# Mutating a minibinder against TsaE

The target is TsaE from Flavobacteriaceae, the ATPase subunit type 1 of the tRNA (adenosine(37)-N6)-threonylcarbamoyltransferase complex.

Target sequence: MSNIIYSLSEMAEASAFIRNCGPSRLFCFYGDLGAGKTTLIKALLRDLGATDAGHSPTFGLAHEYHTPDGALLAYHLDCYRIENLEEALDMGIEEYLNADCYTFIEWPERIEDLLPGARTDLFLETINATTRKLTAILH

Starting binder: GRFNDEDVIYGPEERERRERYARYTIAKLKAKLARLRASPRATPEEIAYTERIIAYLERKLRAVEAQ

Structure prediction before any mutation:
Amino acid sequence: MSNIIYSLSEMAEASAFIRNCGPSRLFCFYGDLGAGKTTLIKALLRDLGATDAGHSPTFGLAHEYHTPDGALLAYHLDCYRIENLEEALDMGIEEYLNADCYTFIEWPERIEDLLPGARTDLFLETINATTRKLTAILH
Amino acid sequence: GRFNDEDVIYGPEERERRERYARYTIAKLKAKLARLRASPRATPEEIAYTERIIAYLERKLRAVEAQ
């Protein structure tokens, strides 16, 4: 259980903090709309060496990210619109939850019943307009 | 959808990950179901929904185990 307080100019420090939270590469991002979850995930993807990627060829549940040489690096899921877990399971959401790569999940509370035990929960709180507190709980 | 577990053949390591995940998640949801059944505030709809998710995961686990 650890935390960091960071400003927008310190995004690289927040990224390093998350990358050092191993061993799980499954990260669940909690926080209100506008807390900066997507911005932080994009910084992580850049620091991991990702190239931009489109939607998953299967179902569109995730954006896939690859290294420049084409290796699969990460999935990014935004679960905000998931209302029915049976449909999510039909679409193969467990593939992303069990992947042998990084997986970054926004709005994980929408799929709480499906979350694996091995994961890192990240709580992003707004302190003020330019400052966030990020707390990690490793499972 | 993309996956029907009955139609997909997984390698040994991916199969093991999927089986571990399903067993963990089923156990977690069965514990939740027991708490819901004991709670006077739980609705029948919440209980039935949890039961359906457990059943879904059990079917997926059996399909993987049958390969």
């Amino acid at each position: 259980m650890s935390n960091i307080i960071y400003s927008l100019s310190e995004m690289a420090e927040a990224s390093a903090f998350i990358r050092n939270c191993g061993p799980s590469r499954l990260f669940c991002f909690y926080g209100d709309l506008g807390a900066g979850k997507t911005t932080l995930i994009k910084a992580l993807l850049r620091d991991l060496g990702a190239t931009d990627a489109g939607h998953s060829p299967t179902f569109g549940l995730a954006h896939e990210y690859h290294t420049p040489d084409g290796a699969l690096l990460a999935y990014h899921l935004d679960c905000y619109r998931i209302e029915n877990l049976e449909e999510a399971l039909d679409m193969g959401i467990e593939e992303y939850l069990n992947a042998d790569c990084y997986t970054f999940i926004e709005w994980p509370e929408r799929i709480e019943d499906l979350l694996p035990g091995a994961r890192t929960d990240l709580f992003l709180e707004t302190i003020n307009a330019t400052t966030r507190k990020l707390t990690a709980i490793l499972h | 959808g993309r996956f029907n577990d009955e139609d997909v053949i997984y390698g040994p390591e991916e199969r093991e990950r999927r089986e571990r995940y399903a067993r963990y998640t089923i156990a977690k949801l069965k514990a939740k179901l027991a708490r819901l059944r004991a709670s006077p505030r739980a609705t029948p709809e919440e209980i039935a929904y949890t039961e359906r998710i457990i059943a879904y995961l059990e079917r997926k686990l059996r399909a993987v185990e049958a390969q």

Every structure and outcome here is computed, and none rests on a binding measurement.

## Tyr21 to Ala and Leu29 to Lys

In the binder's first helix, Tyr21 rests against target Glu94, Asn98, Leu114 and Pro116 and hydrogen-bonds to the Leu114 backbone, while Leu29 touches target Asp113. What happens when they become alanine and lysine?

The variant is predicted to bind far worse, so the starting design remains the parent, the best design so far. The binder shifts position: Ala21 makes no lasting contact, and Lys29 reaches target Glu94 and the Leu89 backbone. Losing the ring may cost more than the new salt bridge repays.

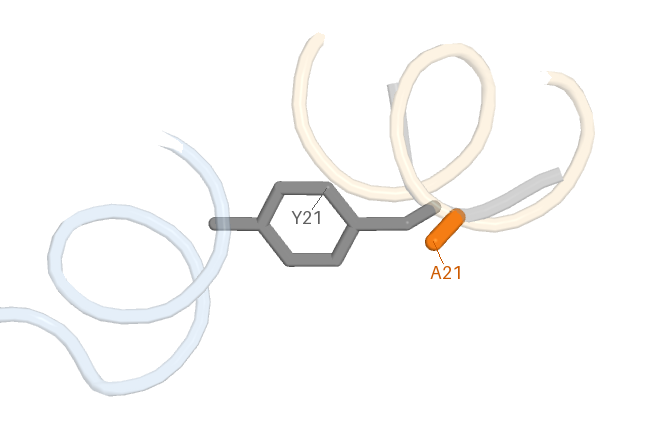
Tyr21 to Ala, with the old binder laid onto the new pose and no target residue near enough to draw; close-ups show old side chains in gray, new ones in orange and target residues in blue. The close-ups each come from a single predicted structure, whose polar contacts are dashed; the description keeps to bonds found in a majority of the models.

## Glu14 to Gln

Binder Glu14, earlier in that helix, has no stable contact with the target. Does removing its charge matter?

The variant comes out ahead in the prediction and becomes the parent. Gln14 grazes target Asn98, and binder Tyr49 gains contact with target Asn84. These small additions explain little, but shedding a negative charge plausibly suits this acidic surface.

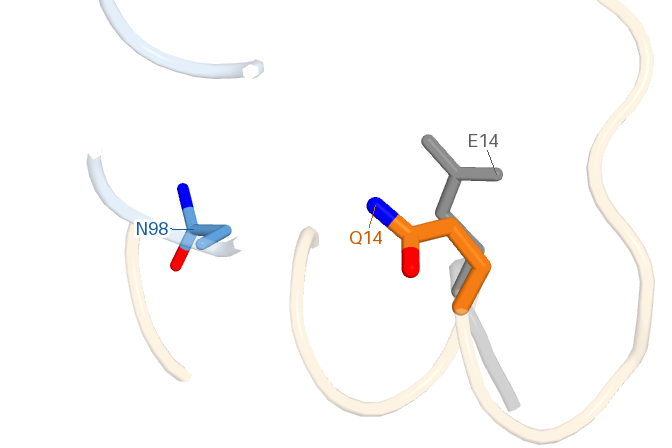
Glu14 to Gln, with target Asn98.

## Arg18 to His and Tyr49 to Glu

Binder Arg18, in the first helix, leans on target Glu95. Tyr49, in the second, lies against target Asn84 and Leu85 and hydrogen-bonds to the Leu85 backbone. How do histidine and glutamate compare?

Predicted binding is much weaker, and the parent stays. His18 still meets Glu95, but Glu49 only skims Asn84 and Leu85. Removing a positive charge and adding a negative one may both be unwelcome among the target's carboxylates.

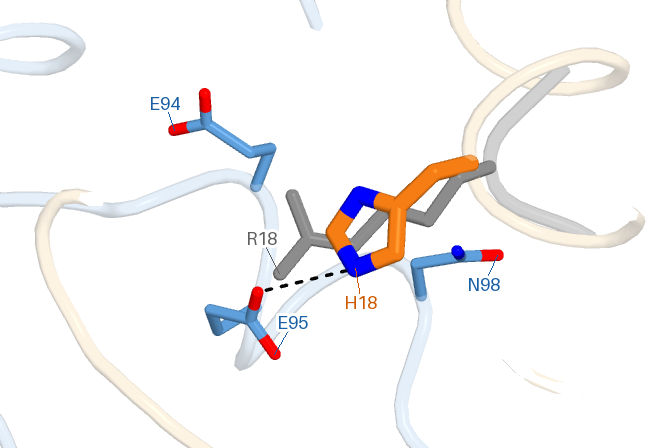
Arg18 to His, with target Glu94, Glu95 and Asn98.

## Arg17 to Leu and Tyr21 to Leu

Binder Arg17 hydrogen-bonds to the backbone of target Asn98. One turn along, Tyr21 now covers target Leu97 as well as its earlier partners. Can leucines do their jobs?

The pair is predicted to be highly damaging and is dropped. No reliable binding arrangement emerges. Leucine's side chain cannot form either hydrogen bond, which may contribute.

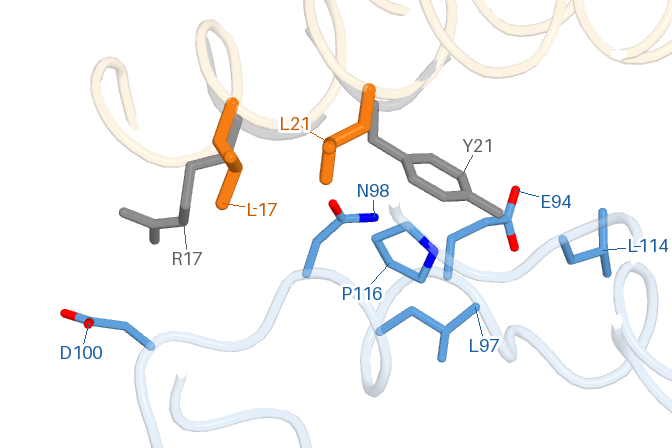
Tyr21 to Leu and Arg17 to Leu, laid onto the parent's pose, with target Glu94, Leu97, Asn98, Asp100, Leu114 and Pro116.

## Lys32 to Gly and Leu57 to Ala

Lys32, in the binder's first helix, forms a salt bridge with target Asp113. Leu57, in the second, just brushes target Leu89, Glu94 and Leu114. What if both shrink?

The variant falls far behind in the prediction, with no dependable placement, and is set aside. Glycine removes the salt bridge and tends to loosen helices, while alanine could leave a gap in the binder's own packing.

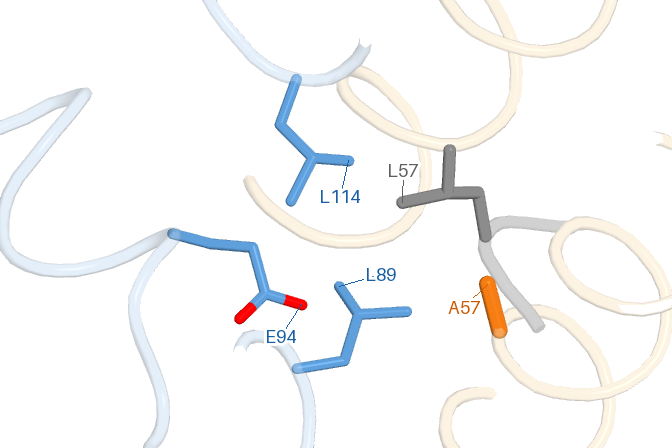
Leu57 to Ala, with target Leu89, Glu94 and Leu114.

## Lys28 to Arg and Tyr49 to Ile

Binder Lys28, in the first helix, touches target Asp113 and hydrogen-bonds to the backbone of Asp113 and Leu115. Tyr49 sits on target Asn84 and Leu85. Will arginine and isoleucine serve?

The variant is predicted to bind far worse, its position is uncertain, and the parent is kept. Arginine's broad tip may fit poorly where lysine's compact amine meets backbone oxygens, though Ile49, which cannot hydrogen-bond through its side chain, could also be responsible.

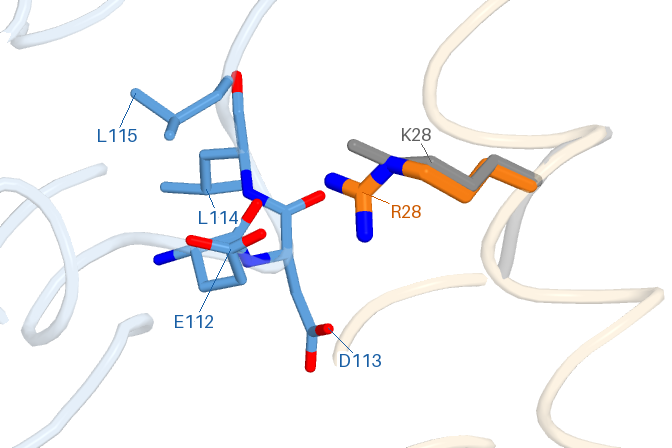
Lys28 to Arg, laid onto the parent's pose, with target Glu112, Asp113, Leu114 and Leu115.

## Lys32 to Asp and Arg52 to Tyr

Binder Lys32 pairs with target Asp113, and Arg52, in the second helix, with target Glu86. What follows from reversing one charge and neutralizing the other?

The prediction puts this variant far behind, without a trustworthy complex, so it is discarded. Neither salt bridge can form, and Asp32 would probably repel Asp113.

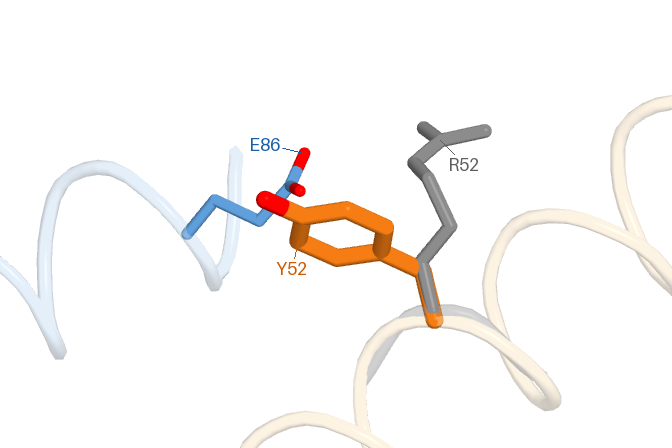
Arg52 to Tyr, laid onto the parent's pose, with target Glu86.

## Arg18 to Leu and Leu29 to Asn

Binder Arg18 touches target Glu95, and Leu29 touches target Asp113. How does the design fare with the first nonpolar and the second polar?

It is predicted to bind much more weakly and is not kept. Leu18 settles against target Asn98. Asn29 still touches Asp113 and hydrogen-bonds to its backbone, while binder Lys28 loses its own bond to that backbone. Asparagine may be competing with the lysine, although Leu18 cannot be ruled out.

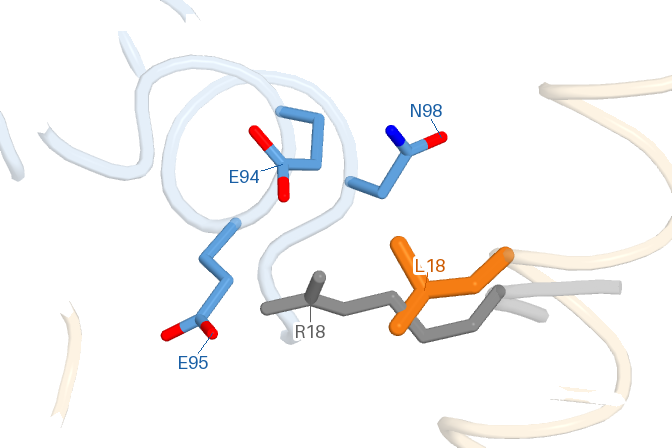
Arg18 to Leu, with target Glu94, Glu95 and Asn98.

## Tyr24 to Glu and Tyr56 to Phe

Tyr24, in the binder's first helix, covers target Pro116 and Gly117. Tyr56, in the second, rests on target Leu89 and hydrogen-bonds to the side chain and backbone of Asp90. What do glutamate and phenylalanine change?

Predicted binding is far worse, and the parent stands. Glu24 finds no regular partner. Phe56 contacts target Glu86 and Leu89 but lacks the hydroxyl for bonding to Asp90. That loss or the added negative charge could explain the drop.

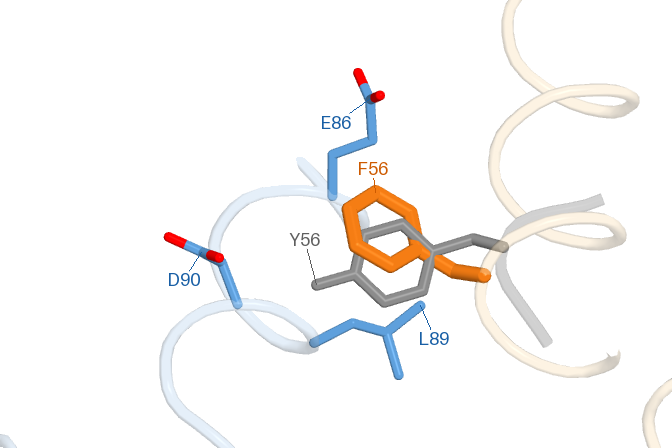
Tyr56 to Phe, with target Glu86, Leu89 and Asp90.

## Leu29 to Val and Ile53 to Tyr

Binder Leu29 meets target Asp113, and Ile53, in the second helix, nestles against target Leu85, Glu86 and Leu89. Can one get smaller while the other grows?

The combination is predicted to be severely damaging and is dropped, with no convincing fit to the target. Tyrosine may crowd the leucine patch, and valine is shorter and less suited to a helix than leucine.

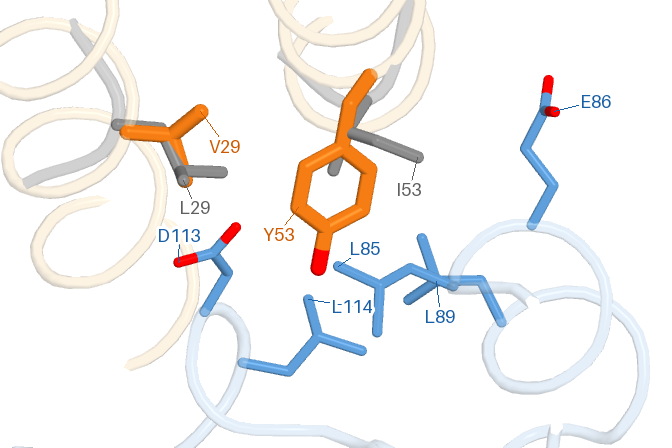
Ile53 to Tyr and Leu29 to Val, laid onto the parent's pose, with target Leu85, Glu86, Leu89, Asp113 and Leu114.

## Lys32 to Leu and Leu57 to Tyr

Binder Lys32 bridges to target Asp113, while Leu57 lightly contacts target Leu89, Glu94 and Leu114. Are leucine and tyrosine a useful exchange?

The variant comes out far behind in the prediction and cannot be placed reliably, so the parent stays. The missing salt bridge is again a suspect, but so is a bulky ring at position 57.

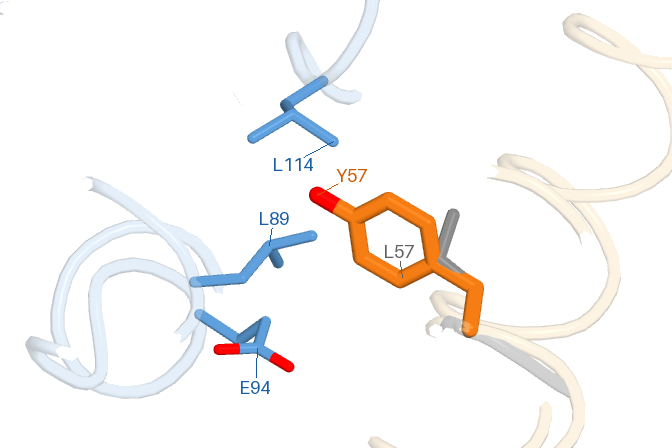
Leu57 to Tyr, laid onto the parent's pose, with target Leu89, Glu94 and Leu114.

## Asp5 to Asn and Tyr21 to Trp

Asp5, in the binder's opening loop, lies near the like-charged target Glu94. Tyr21 spans target Glu94, Leu97, Asn98, Leu114 and Pro116. What do an amide and a larger ring bring?

The variant is predicted to bind more tightly and becomes the parent. Asn5 hydrogen-bonds to target Glu94 and Glu95, and Trp21 keeps tyrosine's contacts, including the bond to the Leu114 backbone. Relieved repulsion, broader packing or both may help, even though binder Glu13 now approaches target Asp100.

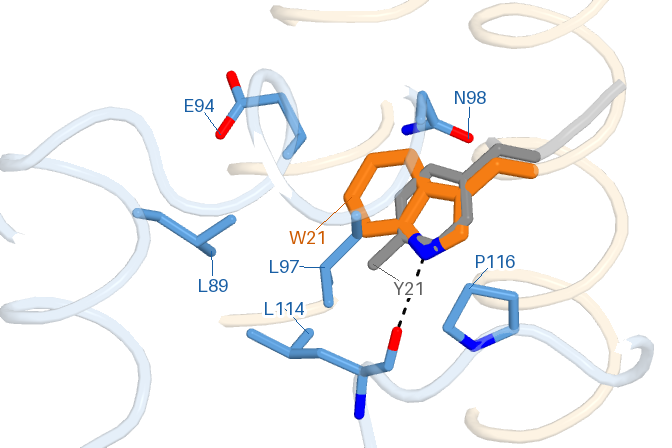
Tyr21 to Trp, with target Leu89, Glu94, Leu97, Asn98, Leu114 and Pro116.

## Trp21 to Leu

Binder Trp21 now covers that patch, from target Glu94 to Pro116, and bonds to the Leu114 backbone. Is a smaller hydrophobic side chain enough?

Leucine is predicted to bind far worse, so tryptophan stays. Leu21 reaches only target Asn98 and Pro116 and makes no backbone bond. Binder Asn5 also loses its bond to target Glu94, and Gln14 its bond to the Asn98 backbone. This lone mutation suggests the site needs a broad ring with a hydrogen-bond donor.

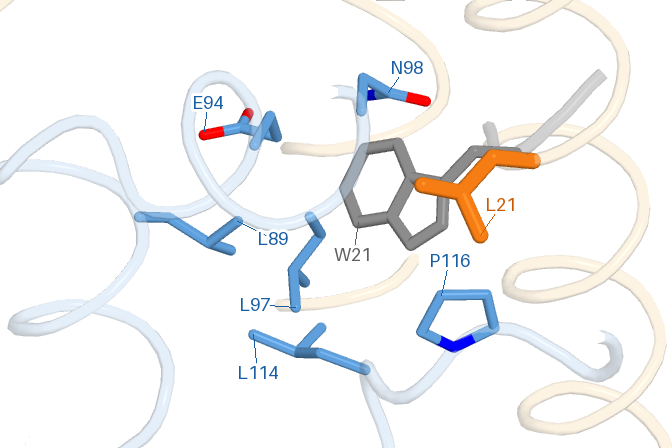
Trp21 to Leu, with target Leu89, Glu94, Leu97, Asn98, Leu114 and Pro116.

## Trp21 to Lys

The binder's Trp21 touches acidic target Glu94 as well as nonpolar Leu97, Leu114 and Pro116. Could a positive charge replace it?

Lysine is predicted to be very damaging and is rejected, with no credible complex to inspect. It can donate hydrogen bonds, but its thin, flexible chain probably cannot cover the patch as a ring does.

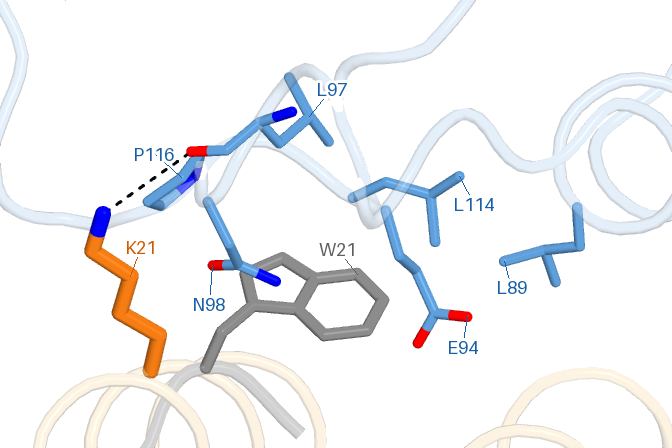
Trp21 to Lys, with target Leu89, Glu94, Leu97, Asn98, Leu114 and Pro116.

## Arg18 to Met and Tyr49 to Ser

In this parent, binder Arg18 lies against target Glu94 and Asn98 and forms salt bridges with Glu94 and Glu95. Tyr49 still contacts target Asn84 and Leu85. What happens with methionine and serine?

The variant comes out ahead in the prediction and is the new parent. Met18 keeps the packing on Glu94 and Asn98, and Ser49 hydrogen-bonds to target Glu86. In the binder's opening loop, Arg2 gains contact with target Asp90, and Phe3 with Glu86 and Leu89. Binder Asn5 loses its hydrogen bonds, and Trp21 leaves target Leu97.

The loop's new grip may outweigh these losses, though neither mutation can be credited alone. The earlier setbacks at positions 18 and 49 therefore seem to reflect the particular replacements or their accompanying mutations.

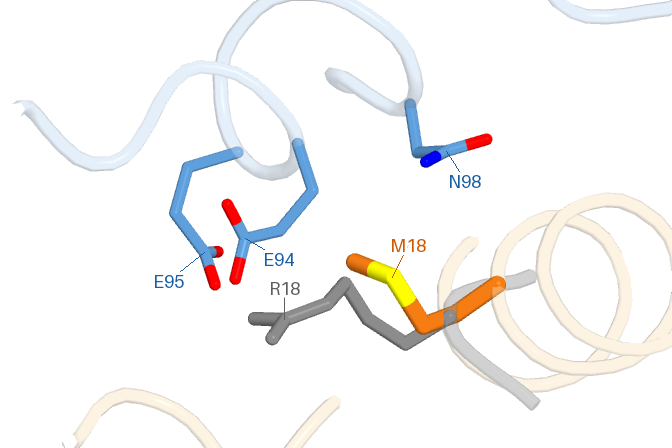
Arg18 to Met, with target Glu94, Glu95 and Asn98.

## Ile53 to Lys and Lys60 to Arg

In the binder's second helix, Ile53 sits on target Leu85, Glu86 and Leu89, and Lys60 pairs with target Glu94 and Glu95. Does more positive charge suit this helix?

Predicted binding is far weaker, and the parent is retained. Lys53 keeps Leu85 and bridges to target Asp113 but leaves Glu86 and Leu89, while Arg60 pairs only with Glu94. Binder Arg2 and Phe3 lose their new packing. Despite small gains at binder Asn5 and Trp21, uncovering Leu89 may be too costly.

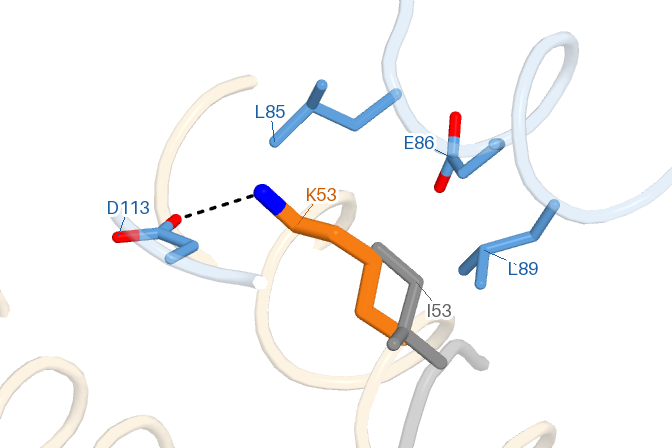
Ile53 to Lys, with target Leu85, Glu86, Leu89 and Asp113.

## Tyr24 to Asn

Binder Tyr24 lies over target Pro116 and Gly117. How much depends on this ring?

Asparagine is predicted to be tolerated, with about the same result, and the parent stays. Asn24 has no persistent target contact. Binder Arg2 and Arg17 lose packing on target Asp90 and Asp100, respectively, and Lys60 loses its bridge to Glu94. The contacts do not explain the unchanged outcome. The ring appears dispensable, which points to Glu24's charge or Phe56 in the earlier paired mutation.

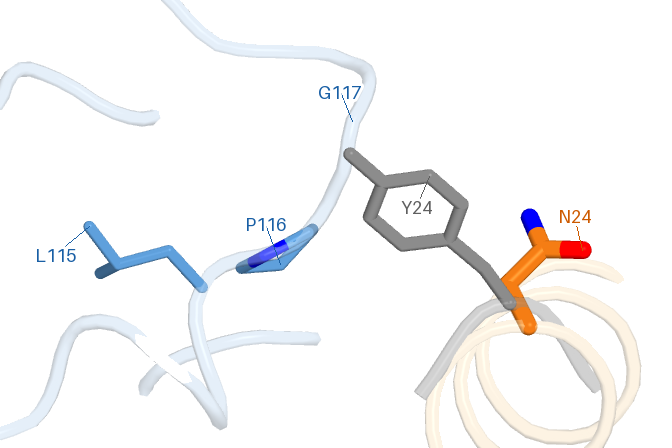
Tyr24 to Asn, with target Leu115, Pro116 and Gly117.

## The resulting design

The best design carries Asp5 to Asn, Glu14 to Gln, Arg18 to Met, Tyr21 to Trp and Tyr49 to Ser. It is predicted to bind far better than the start, with a confidently modelled interface.

Final binder: GRFNNEDVIYGPEQRERMERWARYTIAKLKAKLARLRASPRATPEEIASTERIIAYLERKLRAVEAQ

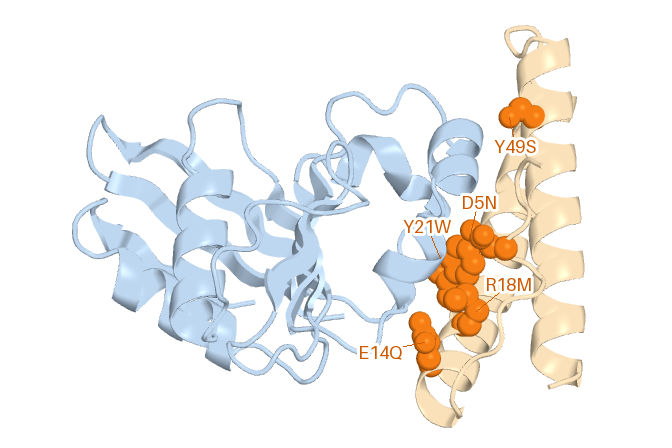
The final complex, with the target pale blue, the binder pale orange and the side chains that differ from the start as orange spheres.

## What the predictions favor against TsaE

The clearest preference is at binder position 21: an aromatic ring, tryptophan or tyrosine, that covers target Glu94, Asn98 and Pro116 and donates a hydrogen bond to the Leu114 backbone. Leucine and lysine there are each predicted to be very damaging.

Around the ring, the predictions favor nonpolar packing bordered by positive charges and hydrogen-bond donors. Binder Ile53, Tyr56 and Phe3 cover target Leu89, and Met18 rests on Glu94 and Asn98. Binder Lys28 bonds to the backbone of target Asp113 and Leu115, and Arg17 to that of Asn98 and Ala99. Salt bridges join binder Lys32 to target Asp113, Arg52 to Glu86, and Lys60 to Glu94 and Glu95. Where these positions were tested, the mutations came in pairs, so their individual importance is less certain.

Neutral polar side chains at binder positions 5, 14 and 49 accompany better predicted binding, and position 24 can do without its ring. The predictions argue against adding negative charge near this acidic surface, replacing the leucines at 29 and 57 with the residues tried here, or trading hydrophobic cover for a new salt bridge.